Client: The target is the bacillithiol system redox-active protein YtxJ from Gracilibacillus, possibly just one domain of it: MEIKNIESIEDFQQIMEENNEFVLLKNSLTCPISTAANHEYESFSENSNIPLFRLNVQHARELSNYIEDMYQIKHESPQVIRVVDGKPAWDTSHSNITESNLENNCL

The starting minibinder is: SYRANFEELAKEPMTRQQLIDNLERAQAEFAMFLKLVKSGALSGLSKKEVRAMIKHFKKAIRFFKEKLAQ

This is the structural model for those sequences.
Amino acid sequence: MEIKNIESIEDFQQIMEENNEFVLLKNSLTCPISTAANHEYESFSENSNIPLFRLNVQHARELSNYIEDMYQIKHESPQVIRVVDGKPAWDTSHSNITESNLENNCL
Amino acid sequence: SYRANFEELAKEPMTRQQLIDNLERAQAEFAMFLKLVKSGALSGLSKKEVRAMIKHFKKAIRFFKEKLAQ
Repeated sequence: MEIKNIESIEDFQQIMEENNEFVLLKNSLTCPISTAANHEYESFSENSNIPLFRLNVQHARELSNYIEDMYQIKHESPQVIRVVDGKPAWDTSHSNITESNLENNCL
Repeated sequence: SYRANFEELAKEPMTRQQLIDNLERAQAEFAMFLKLVKSGALSGLSKKEVRAMIKHFKKAIRFFKEKLAQ
């Protein structure tokens, strides 16, 4: 599946309306741990059948804060959130973001 | 790559408030990284890799500080 970059609350609201399930990566452009996690996410995308999204927190601060507040999941960078039927079903962060953990928890 | 990340950062001009917010975020990310190293959560990283990551965090912080000084 192609990973789609999002920056706005409006785009994210549309994603929630259109998708029963999806995965979101909160990525930081200034964090090497996040760079490693993003490579794992790209590897996972090659075998994923569900919609995949990414935000870069430096360009999407308001969206990142909106997601933290709505889901009540403390922001981490990097952070992955699986959403199912409008609710967070699983999340992890930092070095726990691996292709294996994504496969085990999102497929 | 880290170079690609800096190109993406510079893709659009940032307001002064955005620069302040992103500087604070970069500093918080660096502090969290150091805590993770101390706790053993990143024990798979070599000392050389940890030093390289510290260098990258410092470069990101310098990027925002220099923009704010202009």

Where do they meet?

Consultant: The binder's three helices gather around the target's stretch from Ser28 to Ile33, with Val57, Gln58, His59 and Arg61 alongside and His75, Ser77 and His94 in nearby loops. Every structure and outcome here is computed, and none is measured.

Client: Binder Arg3, in helix 1, has no steady target contact. Is Arg3Gln a predicted gain or loss for binding?

Consultant: Seemingly a gain, and it becomes the current lead. Gln3 makes no steady contact either, so the interface offers no explanation.

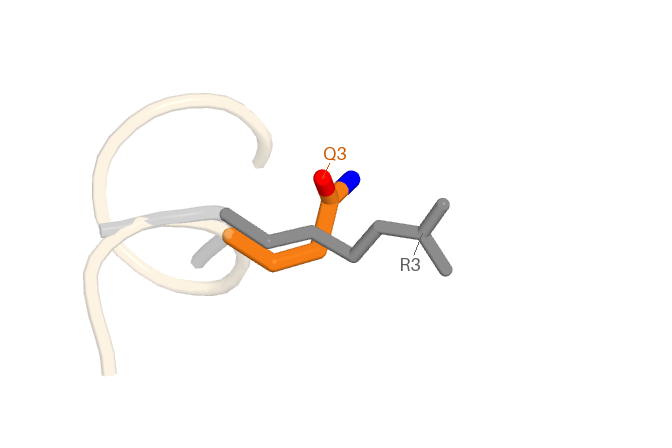
Arg3Gln, with no target residue close enough to draw; close-ups show old side chains in gray, new ones in orange and target residues in blue. In every panel, a dashed line is a polar contact in that particular model; only those that persist from model to model count as bonds in the text.

Client: Next is Ala4Glu + Arg25Glu. Ala4, in helix 1, has no lasting partner, while Arg25, in helix 2, rests on target Val57 near target Arg61. Is this a stronger binder?

Consultant: Yes, predicted stronger, so both mutations carry forward. Glu25 forms a salt bridge with Arg61 and hydrogen bonds to target His75 and Ser77, while binder Asp21 loses its own bridge to Arg61. Glu4 stays off the target. Replacing repulsion with attraction plausibly helps, but neither mutation is tested alone.

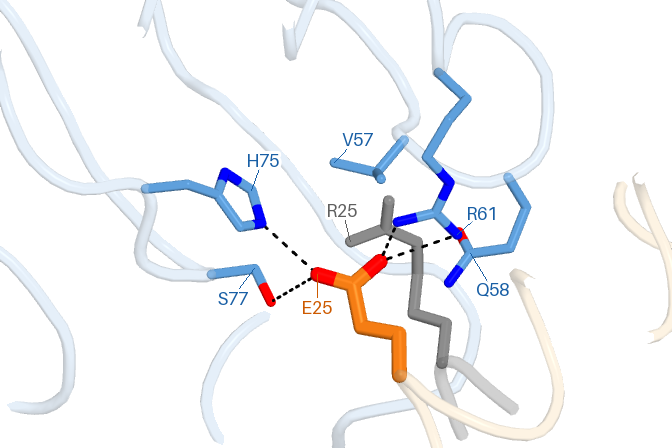
Arg25Glu beside target Val57, Gln58, Arg61, His75 and Ser77.

Client: Binder Ser43 sits in a loop, without a steady contact. Should Ser43Ala keep, gain or lose binding?

Consultant: It is likely to keep it, and the current lead stays. Ala43 finds no partner either, although binder Met32 now touches target His94.

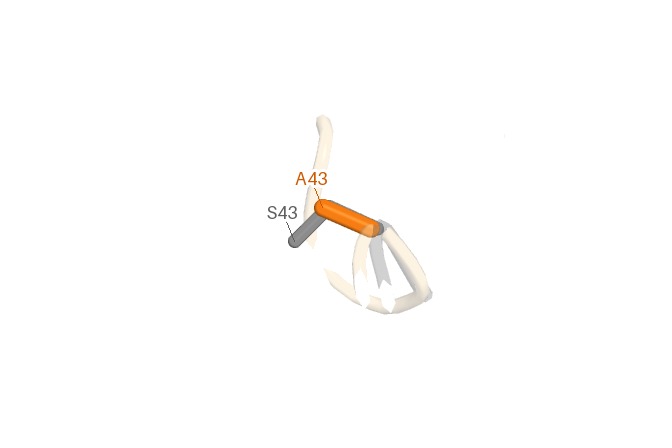
Ser43Ala, with no target residue within drawing range.

Client: Glu25Gln alters the side chain holding target Arg61, His75 and Ser77. Is it stronger or weaker than the current lead?

Consultant: Neither; it is predicted to bind equivalently, so Glu25 stays. Gln25 hydrogen bonds to target Ser28 and Arg61. A neutral polar group can apparently stand in for the salt bridge.

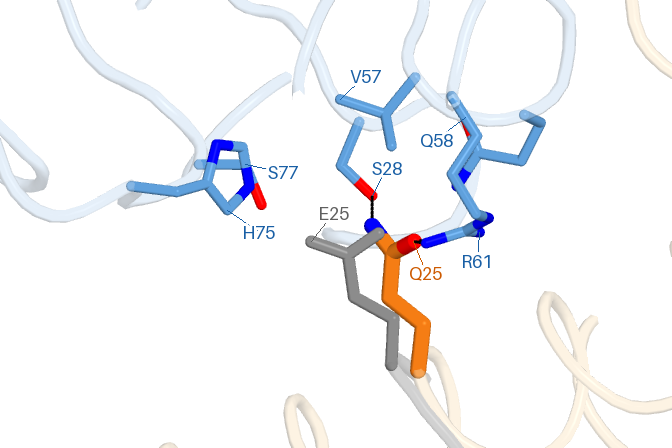
Glu25Gln among target Ser28, Val57, Gln58, Arg61, His75 and Ser77.

Client: Binder Met53, in helix 3, lies against target Pro32. Would Met53Glu improve our hit?

Consultant: No, it is a large predicted setback. Glu53 still meets Pro32, but binder Tyr2 loses that proline and binder Leu9 leaves target Thr30. A carboxylate is probably costly against a nonpolar ring that cannot compensate it for lost water.

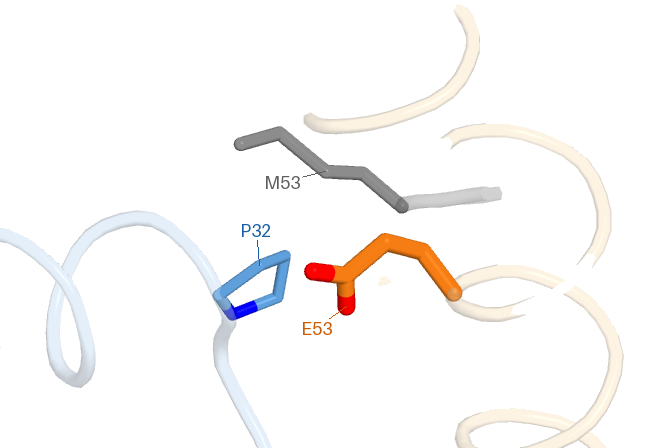
Met53Glu next to target Pro32.

Client: Binder Tyr2, in helix 1, covers target Pro32 and Thr35. Does Tyr2Glu damage the interface?

Consultant: No, binding likely holds, though Tyr2 stays in the current lead. Glu2 has no steady contact, which suggests the ring's packing is dispensable. Unlike Glu53, this charge does not sit against the proline.

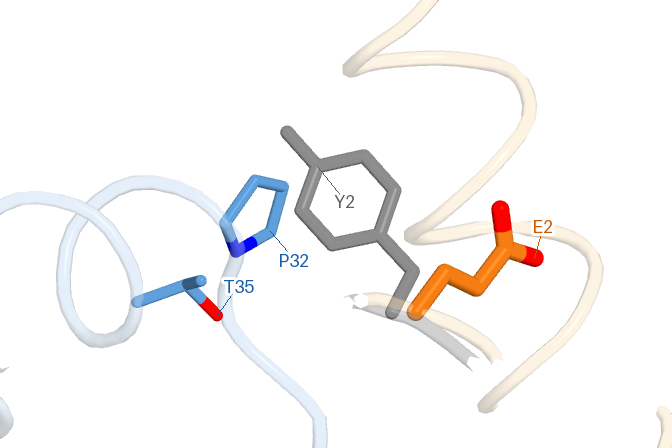
Tyr2Glu with target Pro32 and Thr35.

Client: Binder Glu29, in helix 2, hydrogen bonds to target Ser28, Thr30 and Ser77 and touches Cys31. Is Glu29His a gain or a loss?

Consultant: Seemingly a wash for predicted binding, so it is not adopted. His29 only grazes Cys31 and Ser77, and binder Glu25 loses its bonds to target His75 and Ser77. A new hydrogen bond from binder Glu12 to target His59 may help compensate.

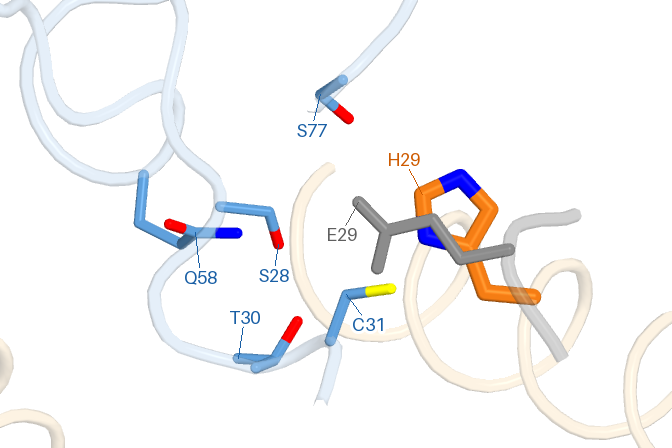
Glu29His near target Ser28, Thr30, Cys31, Gln58 and Ser77.

Client: Binder Gln3 has no regular partner on the target. Does Gln3Glu make a stronger binder?

Consultant: No, it is expected to bind about as well, and Gln3 stays. Glu3 also remains clear of the target, so the added charge seems to matter little.

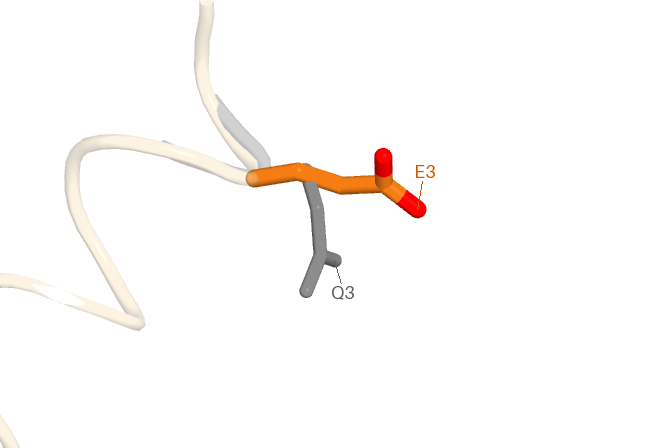
Gln3Glu, with no target residue near enough to show.

Client: Binder Phe33, in helix 2, leans on target Ile33. Is Phe33Val expected to keep, gain or lose binding?

Consultant: It is likely to lose binding. Val33 has no steady contact, and binder Glu25 and Glu29 both release target Ser77. Lost reach may contribute, as may valine's branched shape, which suits helices poorly.

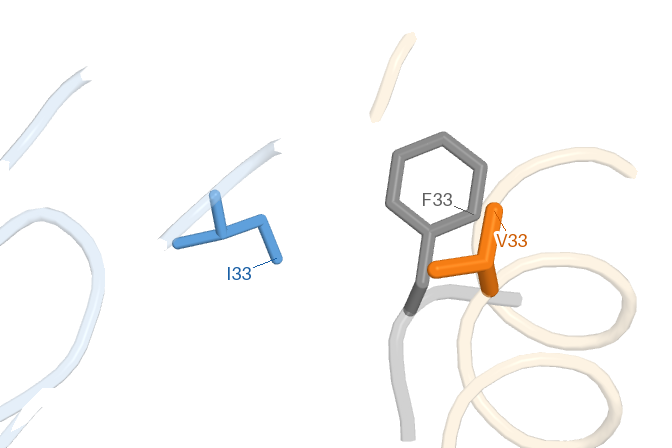
Phe33Val opposite target Ile33.

Client: Binder Arg62, in helix 3, makes no lasting target contact. Is Arg62Lys stronger or weaker?

Consultant: Neither, by prediction, so the current lead stands. Lys62 preserves the positive charge and is equally uninvolved with the target.

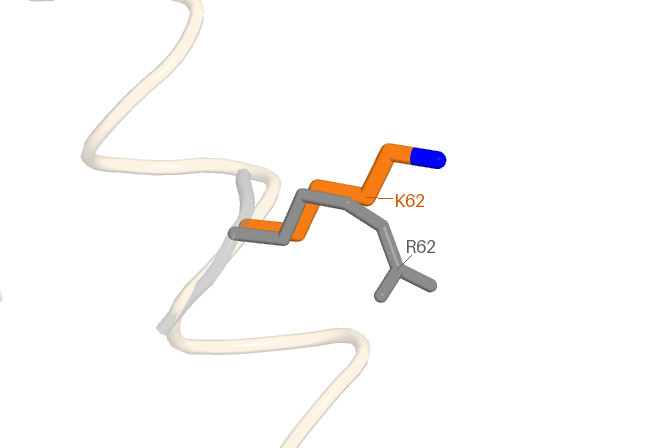
Arg62Lys, with no target residue close enough to appear.

Client: Binder Ala28, in helix 2, also lacks a steady partner. Would Ala28Glu improve our hit?

Consultant: No, it is a lateral change in predicted binding and is set aside. Despite lying next to binder Glu29, Glu28 picks up no stable contact.

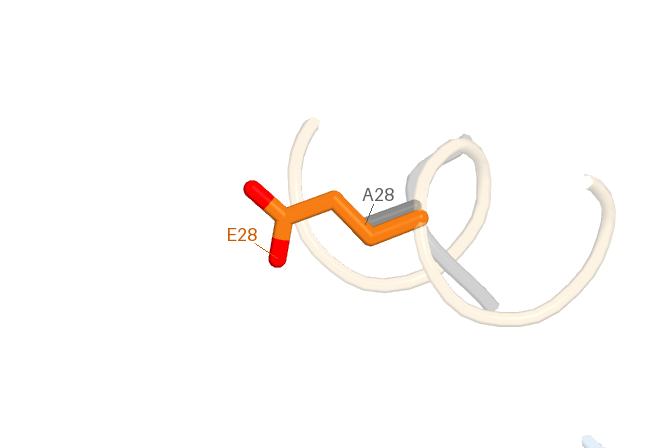
Ala28Glu, with no target residue in drawing range.

Client: Glu29Gln removes the charge from the group bonded to target Ser28, Thr30 and Ser77. Does that damage the interface?

Consultant: No, binding likely holds, with Glu29 remaining in the current lead. Gln29 rests on target Cys31 and hydrogen bonds to Ser77, including its backbone. Taken with histidine, this suggests that neither the charge nor the exact bonding pattern is essential.

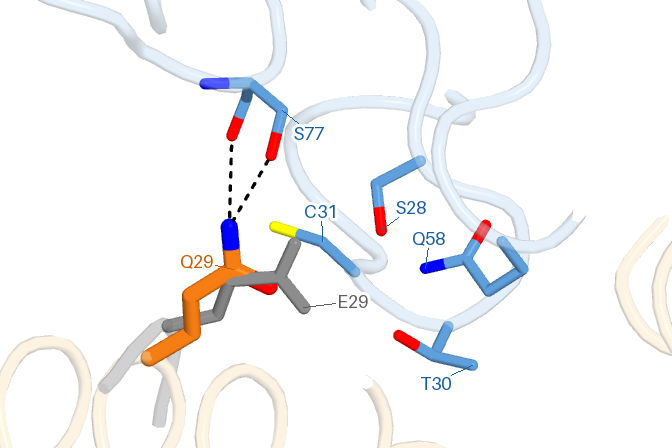
Glu29Gln amid target Ser28, Thr30, Cys31, Gln58 and Ser77.

Client: Phe33Asn replaces the ring on target Ile33 with a small amide. Is that a gain or a loss?

Consultant: Seemingly neither, in the predictions, so Phe33 stays. Asn33 merely brushes target Pro32, while binder Glu12 reaches target His59 and binder Met14 reaches target Gln58. Losing the ring therefore cannot alone explain valine's result. Asparagine is no natural helix former either, so the difference remains unclear.

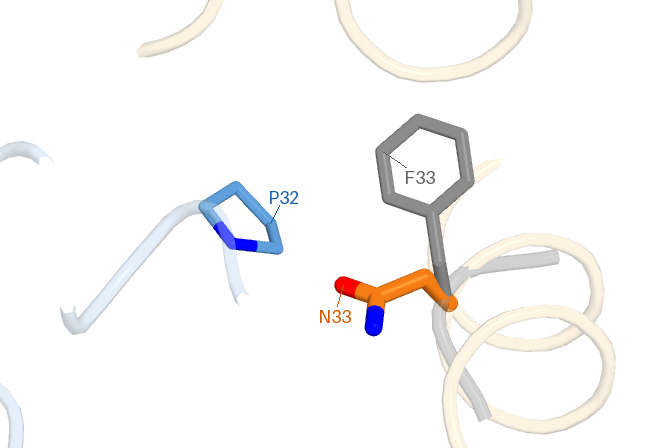
Phe33Asn near target Pro32, with the old binder laid onto the new pose.

Client: Binder Asp21, in helix 2, now only skims target Arg61. Is Asp21His a stronger binder?

Consultant: No, it is predicted to be weaker. His21 skims Arg61 too, but binder Glu25 and Glu29 lose their bonds to target Ser77. Removing negative charge near the arginine may matter, though the direct contacts explain little.

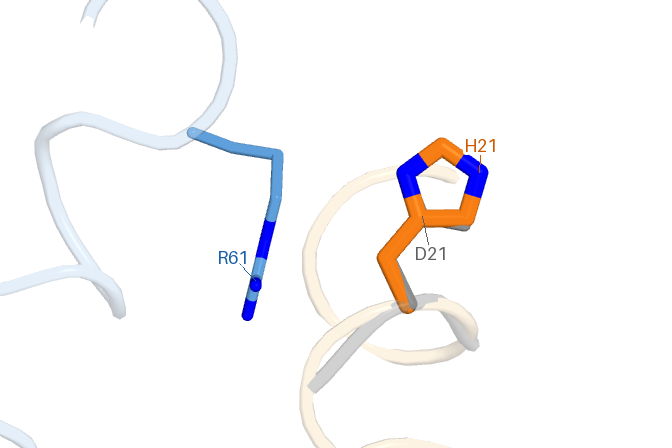
Asp21His beside target Arg61.

Client: Consider Glu25Val + Phe64Trp. Glu25 engages target Arg61, His75 and Ser77, and Phe64, in helix 3, sits on target Thr30. Will the variant keep, gain or lose binding?

Consultant: It is likely to lose binding. Val25 touches only target Val57, while Trp64 spans Thr30 and target Gln58. Forfeiting the polar contacts at 25 is a plausible cause, but the bulkier tryptophan could also be responsible.

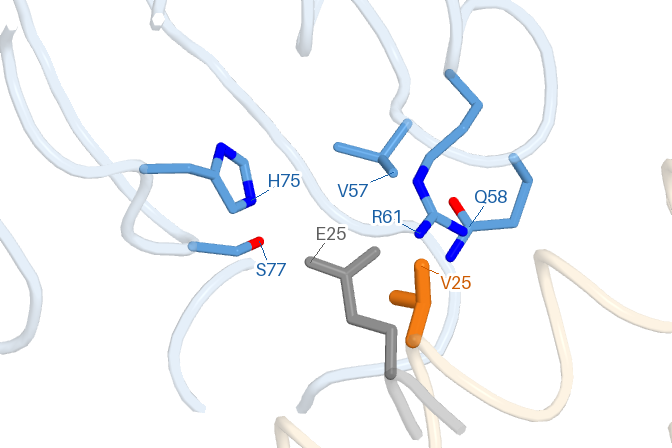
Glu25Val with target Val57, Gln58, Arg61, His75 and Ser77.

Client: Binder Phe57, in helix 3, presses against target Cys31 and Pro32. Is Phe57Asn stronger or weaker?

Consultant: Neither; modelled binding is equivalent, and Phe57 stays. Asn57 still touches Pro32 and hydrogen bonds to the backbone of target Thr30. Binder Glu29 and His56 also gain bonds to the target backbone, which may offset the lost packing.

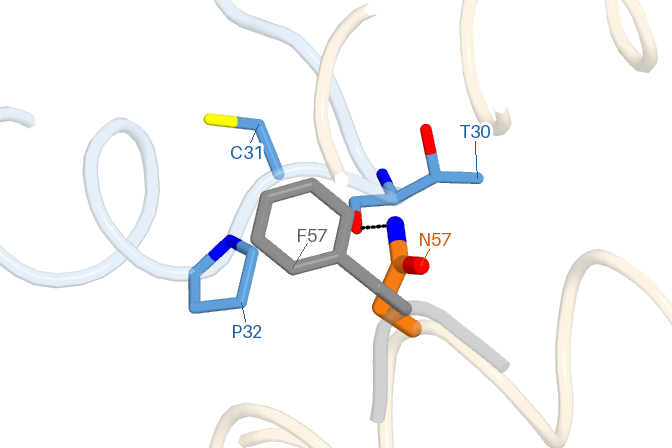
Phe57Asn against target Thr30, Cys31 and Pro32.

Client: Binder Glu8, in helix 1, contacts target Leu29, and its backbone hydrogen bonds to target His59. Would Glu8Pro improve our hit?

Consultant: No, the prediction is a large setback. Pro8 has no steady contact, and binder Asn22 loses its bond to the backbone of target Gln58. Proline lacks the amide hydrogen a helix needs, so it probably distorts this part of the binder.

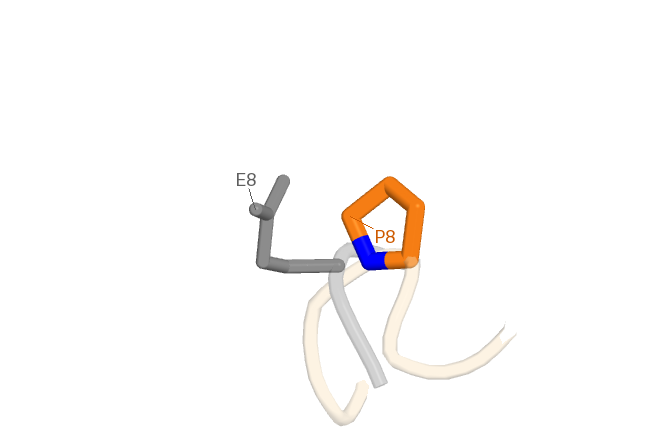
Glu8Pro, with the old binder laid onto the new pose and no target residue close enough to draw.

Client: Binder Leu9, in helix 1, nestles against target Leu29, Thr30 and Gln58. Does Leu9Phe damage the interface?

Consultant: No, it likely benefits binding, and it becomes the current lead. Phe9 keeps Leu29 and Gln58, binder Phe6 takes up Thr30, and binder Glu12 hydrogen bonds to target His59. The larger ring may seat helix 1 more favorably. Glu8's contacts disappear, which supports blaming the proline result on backbone shape.

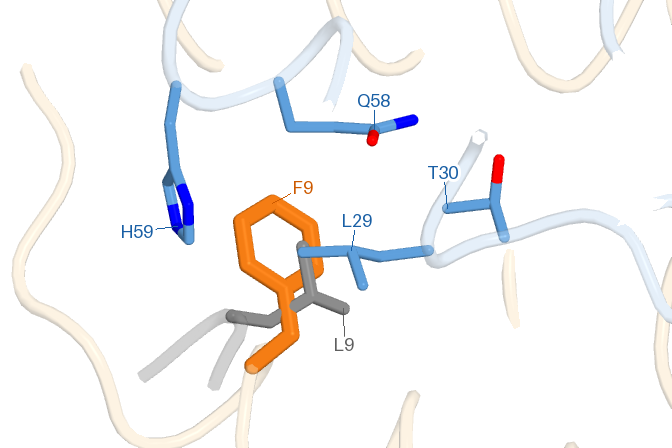
Leu9Phe alongside target Leu29, Thr30, Gln58 and His59.

Client: Glu25Asp shortens the side chain linking target Arg61, His75 and Ser77. Is that a gain or a loss?

Consultant: Seemingly a wash for predicted binding, so Glu25 stays. Asp25 keeps the salt bridge and trades His75 and Ser77 for a hydrogen bond to target Gln58, while binder Asp21 also pairs with Arg61. The site appears to accept several polar arrangements.

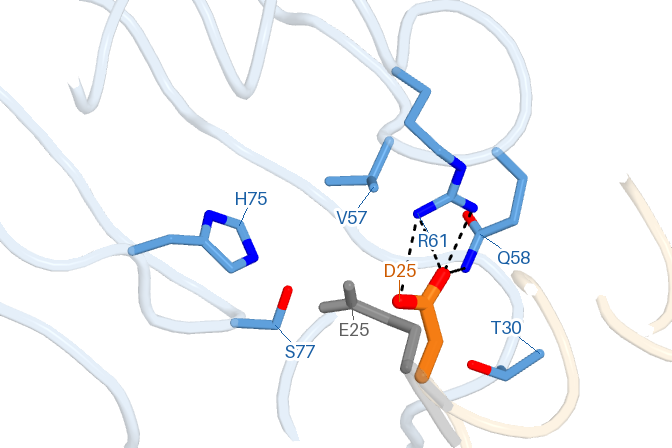
Glu25Asp near target Thr30, Val57, Gln58, Arg61, His75 and Ser77.

Client: Which design comes out best overall?

Consultant: The one carrying Arg3Gln + Ala4Glu + Leu9Phe + Arg25Glu. It is predicted to bind far better than the start, with a confidently modelled interface: SYQENFEEFAKEPMTRQQLIDNLEEAQAEFAMFLKLVKSGALSGLSKKEVRAMIKHFKKAIRFFKEKLAQ

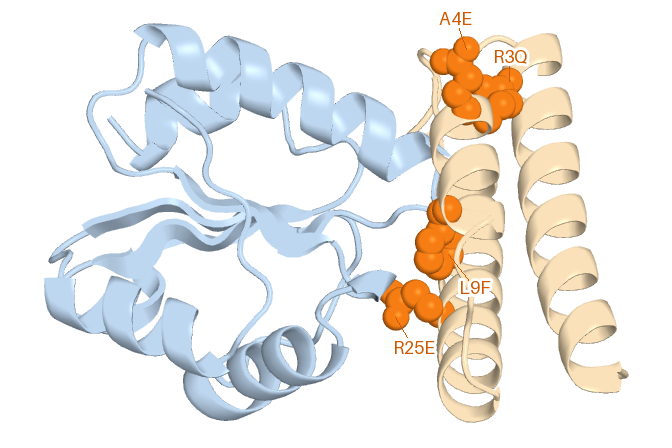
The final complex, with the target in pale blue, the binder in pale orange and side chains that differ from the start as orange spheres.

Client: What does this target want from a binder?

Consultant: The predictions favor nonpolar cover for the target's Leu29 to Pro32 stretch, especially binder Phe9 against Leu29 and Gln58, and Met53 against Pro32. Binder Phe6 and Phe64 add packing on Thr30. The rings at binder positions 2, 33 and 57 look individually replaceable, by glutamate at 2 and asparagine at the other two.

Near target Arg61 and Ser77, they favor polar side chains: glutamate, aspartate or glutamine at binder position 25, glutamate, glutamine or histidine at 29, and aspartate over histidine at 21. Away from the interface, glutamine or glutamate is preferred to arginine at 3, for unclear reasons.

They disfavor glutamate at binder position 53 and proline at 8 most strongly, and also valine at 33. Arginine or valine at 25 looks unwise too, although both comparisons involve a second mutation.